The target is the ribonuclease VapC.

Target sequence: MTECPMYLLDTNVISELRKQEKANLGVQQFFQNVIEQNSRIYISAVTIGELRRGVDLIRYRGDQPQAELLETWLQTILNHYADQILDFTATEAQVWGRLRVPVANNAIDKQIAATALTYGLTLVTRNIKDFAGTGVPLLNPFEKFSKGN

Starting minibinder sequence: DDENERRLRELVDDFRSAVRNPESSLDEIMEAASKAARFAREFGNEAQLREFYGEVMDFLFFGPSFARR

This is the structural model for those sequences.
């Protein structure tokens, strides 16, 4: 039987989930489905780097209280998802190189796509267009879910 | 009804116990969450379901809900 999709969460989805009940309704519904179906979720090490950059940028700009809240949040993710953070190895790098022919743009996004392709994951992101042409399966939870077509 | 309410409380308590147990794996915690969420969707109401999802989200991204962070 076909198993439930396994998901790789992009930075924008993880950041939106931090908003909890204030998060985009589609993102909330996506994660509710993940919980109900007990779907496997993963995070790229590259995405961890993007989250770290975000926290450190807020600290650099001088908002120390917000930076400390975000630091605690990032540490919780690292602790709980330690076994579900996917490294960017030579295997992913080979796919990444191929994705940048003929055009090398969106290099960071293509690293994330390369990880998803390597592990057979569906990439969950707001920015569908940034991944056009990569062949990675995509899901944009920020779009409103509808029961009909 | 009263039986559905009791069962839902039991499943939510199972999730909370798994979260509090330092030997629980994330897989075990999420399996408990899945069971409670599916029961709440079928036999609970929208408020109970949303409250439970909030608790799961708190755990996943902000640590155990009983500990201030």
């Amino acid at each position: 039987m076909t198993e439930c999709p396994m998901y790789l969460l992009d930075t924008n989805v993880i950041s939106e989930l931090r908003k909890q009940e204030k998060a985009n309704l589609g993102v909330q519904q996506f994660f509710q489905n993940v919980i109900e179906q007990n779907s496997r979720i993963y995070i790229s090490a590259v995405t961890i780097g993007e989250l770290r950059r975000g926290v450190d940028l807020i600290r650099y700009r001088g908002d120390q209280p917000q930076a400390e809240l975000l630091e605690t949040w990032l540490q919780t993710i690292l602790n709980h998802y330690a076994d579900q953070i996917l490294d960017f190895t030579a295997t992913e790098a080979q796919v990444w190189g191929r994705l940048r022919v003929p055009v090398a743009n969106n290099a960071i996004d293509k690293q994330i796509a390369a990880t998803a392709l390597t592990y057979g994951l569906t990439l969950v992101t707001r920015n569908i267009k940034d991944f056009a042409g990569t062949g990675v399966p995509l899901l944009n939870p920020f779009e409103k879910f509808s029961k009909g077509n | 009804d009263d039986e559905n309410e009791r069962r839902l409380r039991e499943l939510v308590d199972d999730f909370r116990s798994a979260v509090r147990n330092p030997e629980s794996s994330l897989d075990e915690i999420m399996e408990a969450a899945s069971k409670a969420a599916r029961f709440a969707r079928e036999f609970g109401n929208e408020a109970q379901l949303r409250e439970f999802y909030g608790e799961v989200m708190d755990f996943l991204f902000f640590g155990p809900s009983f500990a201030r962070r």

Every structure and binding outcome here is computed, and none comes from measurement.

R41, in the binder's second helix, lies against the target's E36 and forms a salt bridge with it. What does R41E do?

Prediction: The change is predicted to diminish binding sharply. E41 still lies against E36, but two negative charges now meet, and their repulsion probably explains the loss. The binder's S34 also gives up a hydrogen bond to the backbone of target I35.

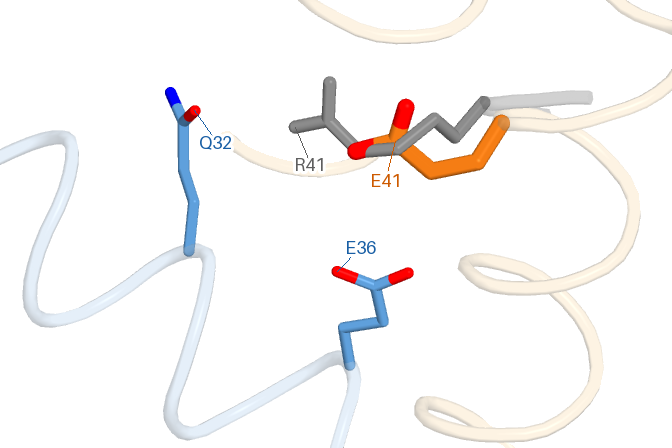
R41E beside target Q32 and E36, with the old side chain gray, the new one orange and target residues blue. Each close-up shows one of several predicted models, with close polar atoms joined by dashes; the text goes by what most predictions agree on, which may be fewer bonds.

In the binder's third helix, F59 rests on target H80 and hydrogen-bonds to it through its backbone. How does F59N fare?

Prediction: This mutant ranks far worse. N59 keeps no consistent contact, the binder shifts, and its F61 leaves target I77. A small amide probably cannot replace the ring's broad surface against histidine.

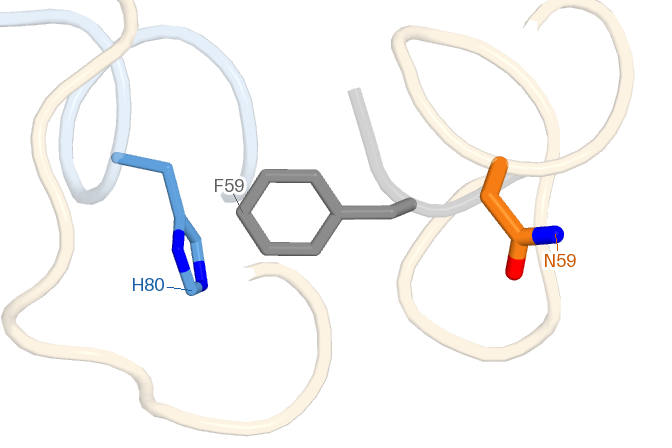
F59N with target H80.

The binder's A33, in the second helix, only grazes target I35. What follows from A33M?

Prediction: Binding is much less likely, by the model, which cannot place the mutant with confidence. There may be too little room here for a long side chain.

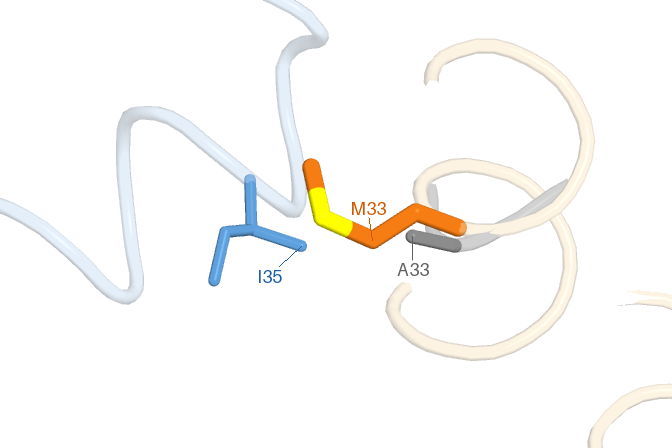
A33M near target I35, with the mutant overlaid on the earlier design's pose.

Y53, in the binder's third helix, lies across target Q32, I35 and E36 and hydrogen-bonds to E36. What is the effect of Y53H?

Prediction: The mutant is predicted to bind much more weakly. H53 keeps all three partners and the hydrogen bond, so the contacts do not explain the drop. Its smaller, more polar ring may cover them less well.

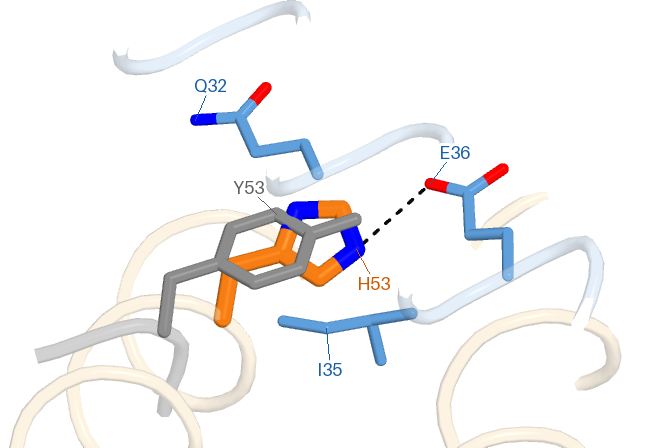
Y53H with target Q32, I35 and E36.

From the second helix, the binder's S34 hydrogen-bonds to the backbone of target I35 and E36. How does S34T compare?

Prediction: It ranks worse. The binder adopts a different pose, with T34 hydrogen-bonded to target T72. Threonine's branch may fit poorly so close to the target's backbone in the original arrangement.

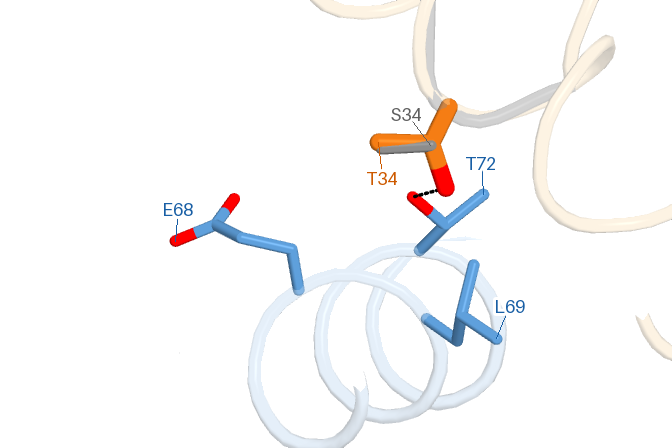
S34T with target E68, L69 and T72, the old binder overlaid on the new pose.

The binder's L60, in the third helix, sits against target F31 and makes a backbone hydrogen bond to H80. What does L60M do?

Prediction: It is predicted to boost binding, and this mutant becomes the best design so far. M60 contacts target I35 instead, and the binder's F61 picks up target Y81. Flexible, unbranched methionine may settle more easily into this hydrophobic patch.

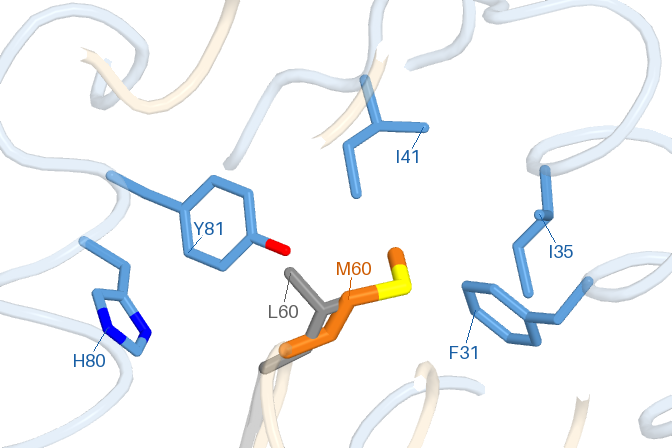
L60M with target F31, I35, I41, H80 and Y81.

F62, in the binder's third helix, contacts target R18, Q20 and W73. With M60 in place, what comes of F62Y?

Prediction: The model finds binding far less likely. Y62 hydrogen-bonds to the backbone of R18 and stays on Q20, but leaves W73. The pose shifts, and the contacts just gained by M60 and F61 disappear. Accommodating the hydroxyl may pull the helix off its hydrophobic partners.

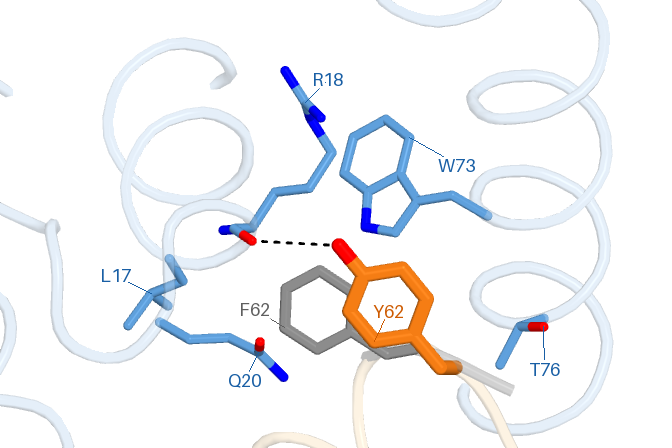
F62Y with target L17, R18, Q20, W73 and T76.

In the best design so far, M57 of the third helix rests on target F31. How does M57L fare?

Prediction: It ranks about the same, and M57 stays. L57 keeps F31 and adds target I35, while the binder's F66 reaches target L69. Either hydrophobic side chain seems adequate, and the extra contacts bring no evident gain.

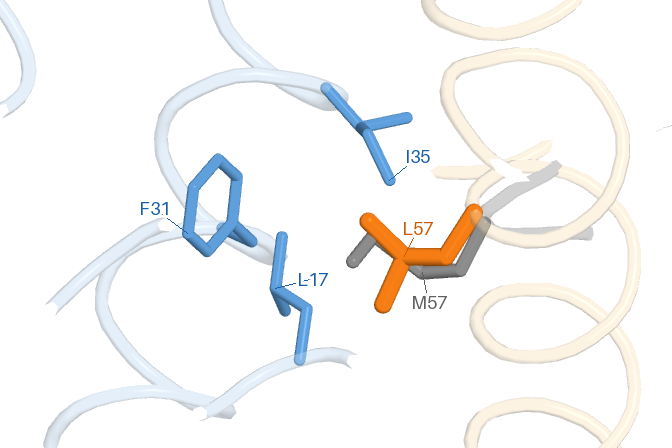
M57L with target L17, F31 and I35.

The binder's Y53 still covers target Q32, I35 and E36, with its hydrogen bond to E36. What happens with Y53N?

Prediction: A large loss of binding is predicted, and no reliable pose emerges. Asparagine can donate a hydrogen bond, but is probably too short and polar to cover these residues.

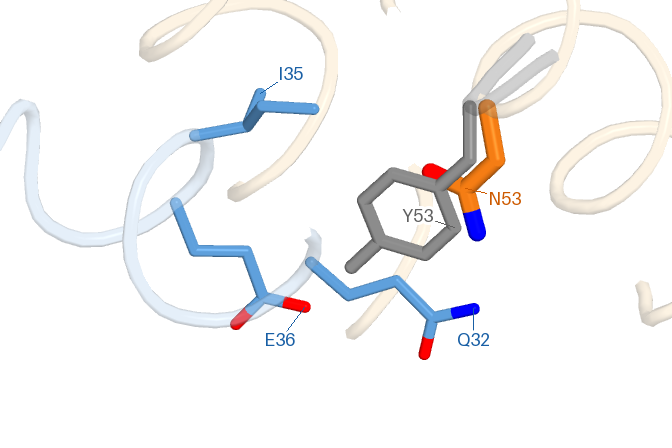
Y53N with target Q32, I35 and E36, the mutant overlaid on the earlier design's pose.

What does Y53Q, an amide one carbon longer, do in place of the same tyrosine contacts?

Prediction: This too ranks far worse, with its placement uncertain. Extra reach does not rescue the amide, which suggests that tyrosine's large, flat surface matters.

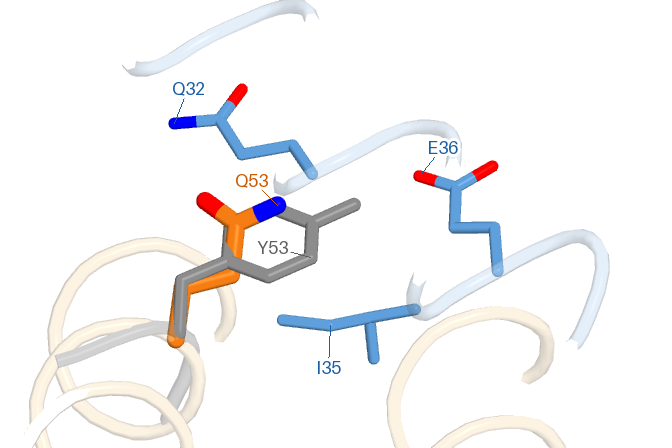
Y53Q with target Q32, I35 and E36, the mutant overlaid on the earlier design's pose.

F61, in the binder's third helix, contacts target L17, F31, I77 and Y81. What is the effect of F61A?

Prediction: The mutant is predicted to bind more tightly and becomes the best design so far, carrying both M60 and A61. A61 touches only L17, but elsewhere binder M60 gains target F31, M57 gains target Q28, and S34 gains target N38. Removing the bulky ring may let the neighboring residues sit closer.

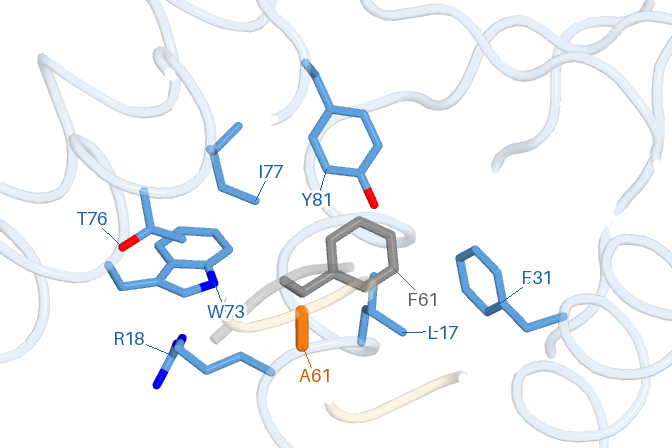
F61A with target L17, R18, F31, W73, T76, I77 and Y81.

In this design, the binder's F59 retains its packing and backbone hydrogen bond with target H80. How does F59Y compare?

Prediction: By the model, it is much less likely to bind, and its position on the target is unresolved. The added hydroxyl may be hard to accommodate. Together with F59N, this suggests that the site prefers a wholly nonpolar ring.

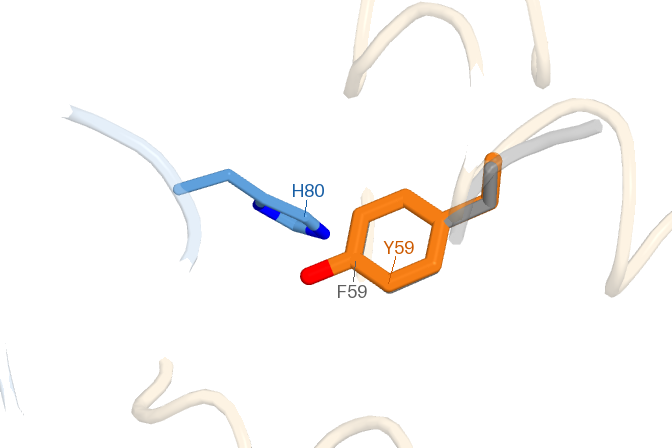
F59Y with target H80, the mutant overlaid on the earlier design's pose.

The binder's S34 now touches target N38 as well as hydrogen-bonding to the backbone of I35 and E36. What does S34A do?

Prediction: Predicted binding is essentially unchanged, so S34 is kept. A34 stays against N38 without the hydrogen bonds. Given the result with threonine, small size seems to matter more here than a hydroxyl.

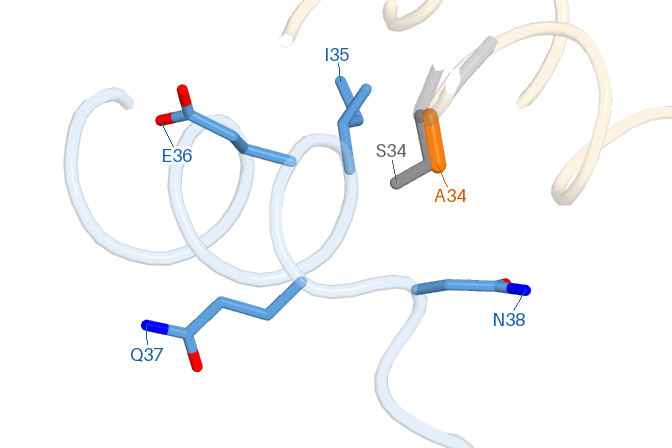
S34A with target I35, E36, Q37 and N38.

A37, in the binder's second helix, makes only glancing contact with target I35 and E36. What follows from A37Y?

Prediction: The mutant ranks about level with the best design so far and is not carried forward. Y37 covers target Q32, I35 and E36, while the binder's Y53 trades its hydrogen bond to E36 for contacts with target Q28 and F31. Binder M57 loses Q28 and M60 loses I35, so gains and losses may cancel.

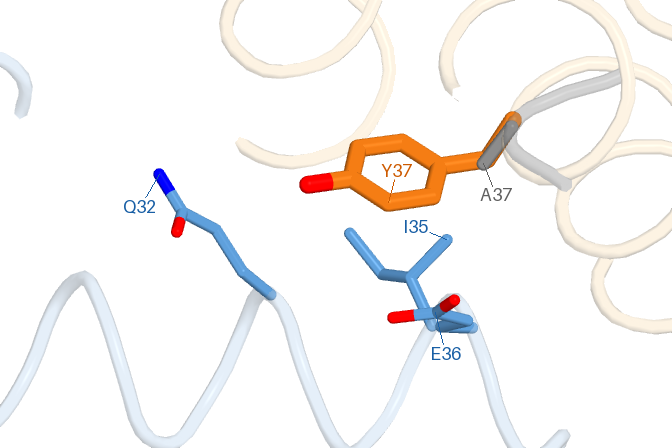
A37Y with target Q32, I35 and E36.

The binder's A33 still just brushes target I35. How does A33L fare?

Prediction: Leucine is predicted to diminish binding greatly, and the model settles on no trustworthy pose. As with methionine, extra bulk may crowd the interface or disturb the packing of the binder's own helices.

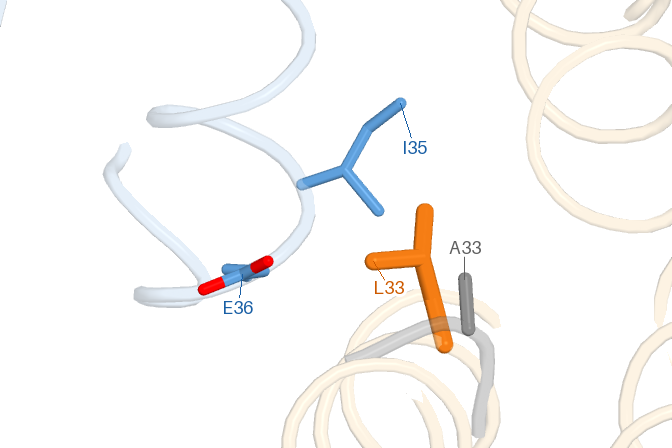
A33L near target I35 and E36, the mutant overlaid on the earlier design's pose.

Binder Y53 continues to lie on target Q32 and I35 and to hydrogen-bond with E36. What happens with Y53E?

Prediction: Much weaker binding is predicted, without a dependable pose. Glutamate lacks the large ring, as do the other replacements tried here, and its charge would probably also repel E36.

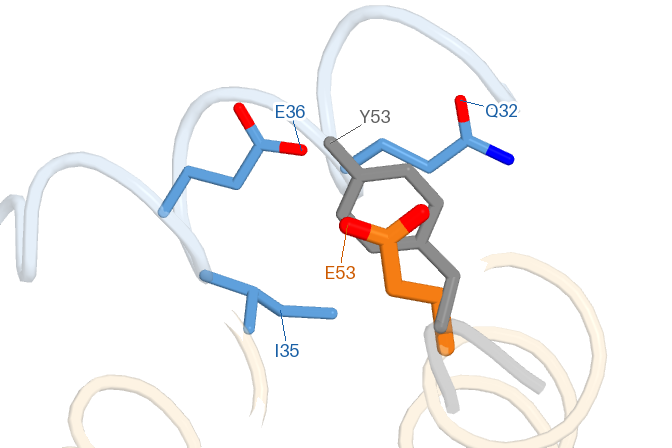
Y53E with target Q32, I35 and E36.

D58, in the binder's third helix, hydrogen-bonds to Q20 in a target loop. What is the effect of D58Q?

Prediction: The mutant ranks far worse. Q58 hardly reaches Q20, and the neighboring F59 loses its backbone hydrogen bond to target H80, although binder P64 now touches that histidine. Aspartate's short, charged side chain probably suits Q20 better and may help position the helix.

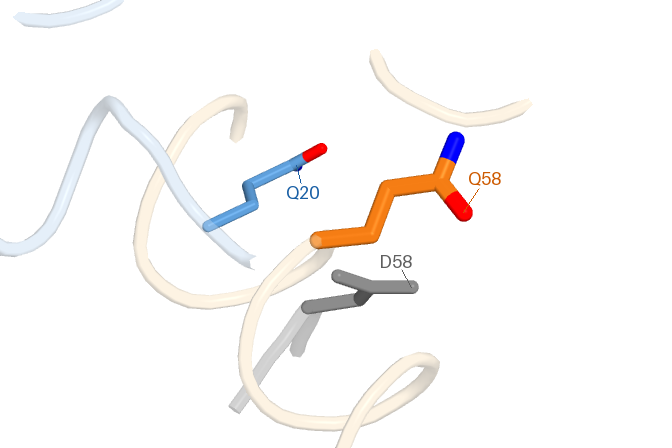
D58Q with target Q20.

In the best design so far, M30 of the second helix rests on target I35. What does M30Q do?

Prediction: Binding becomes far less likely, by the model. Q30 keeps I35 and adds hydrogen bonds to target N38 and the backbone of S39, while binder R41 no longer packs against target E36. The new bonds may not repay the cost of burying a polar amide beside isoleucine.

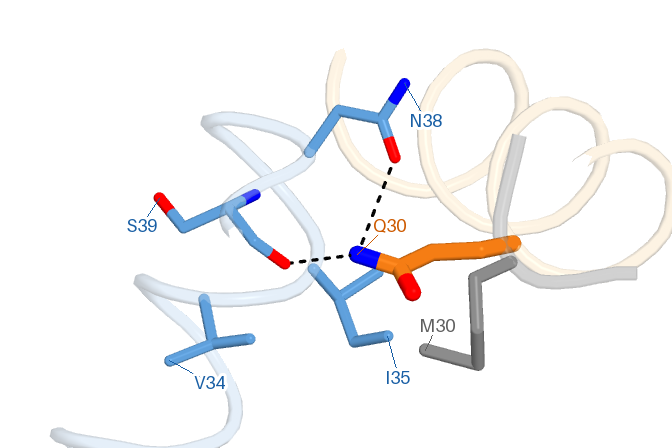
M30Q with target V34, I35, N38 and S39.

The best design overall combines L60M and F61A. It ranks better than the starting design, and its interface is predicted with confidence.

Final sequence: DDENERRLRELVDDFRSAVRNPESSLDEIMEAASKAARFAREFGNEAQLREFYGEVMDFMAFGPSFARR

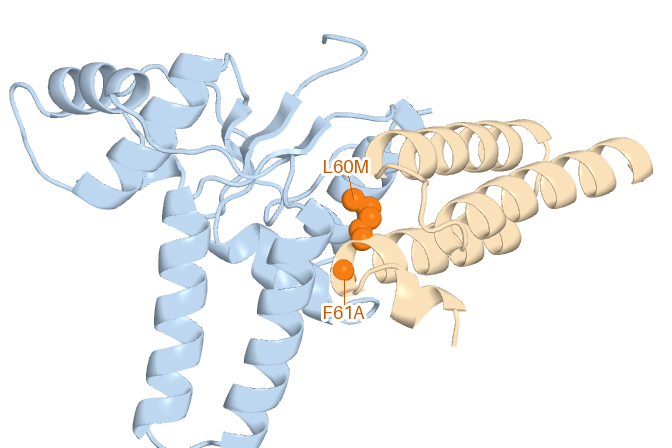
The whole final complex, with the target pale blue, the binder pale orange and the side chains that differ from the start as orange spheres.

The predictions favor a binder that covers the target's F31 and I35 with hydrophobic side chains from its second and third helices. That means methionine at binder positions 30 and 60, and methionine or leucine at 57. At 61, facing target L17, alanine is preferred to phenylalanine despite touching less of the target.

The aromatic positions appear exacting. The predictions favor tyrosine at binder position 53 over target Q32, I35 and E36, phenylalanine at 59 against H80, and phenylalanine at 62 against R18, Q20 and W73. Among the polar contacts, they favor arginine at 41 to pair with target E36 and aspartate at 58 to meet Q20. The binder's L26 on target Y81, D27 paired with R40, R38 on E36 and V56 on I35 also belong to the interface, but no mutant tests them.

Binder position 33 does best with alanine and 34 with serine or alanine, whereas 37 tolerates tyrosine without benefit. The predictions argue against negative charge near target E36, bulk at binder position 33, branching at 34, an amide at 30, smaller polar residues at 53, and a hydroxyl on the ring at 59 or 62. Added contacts and hydrogen bonds do not by themselves improve predicted binding when the surrounding packing suffers.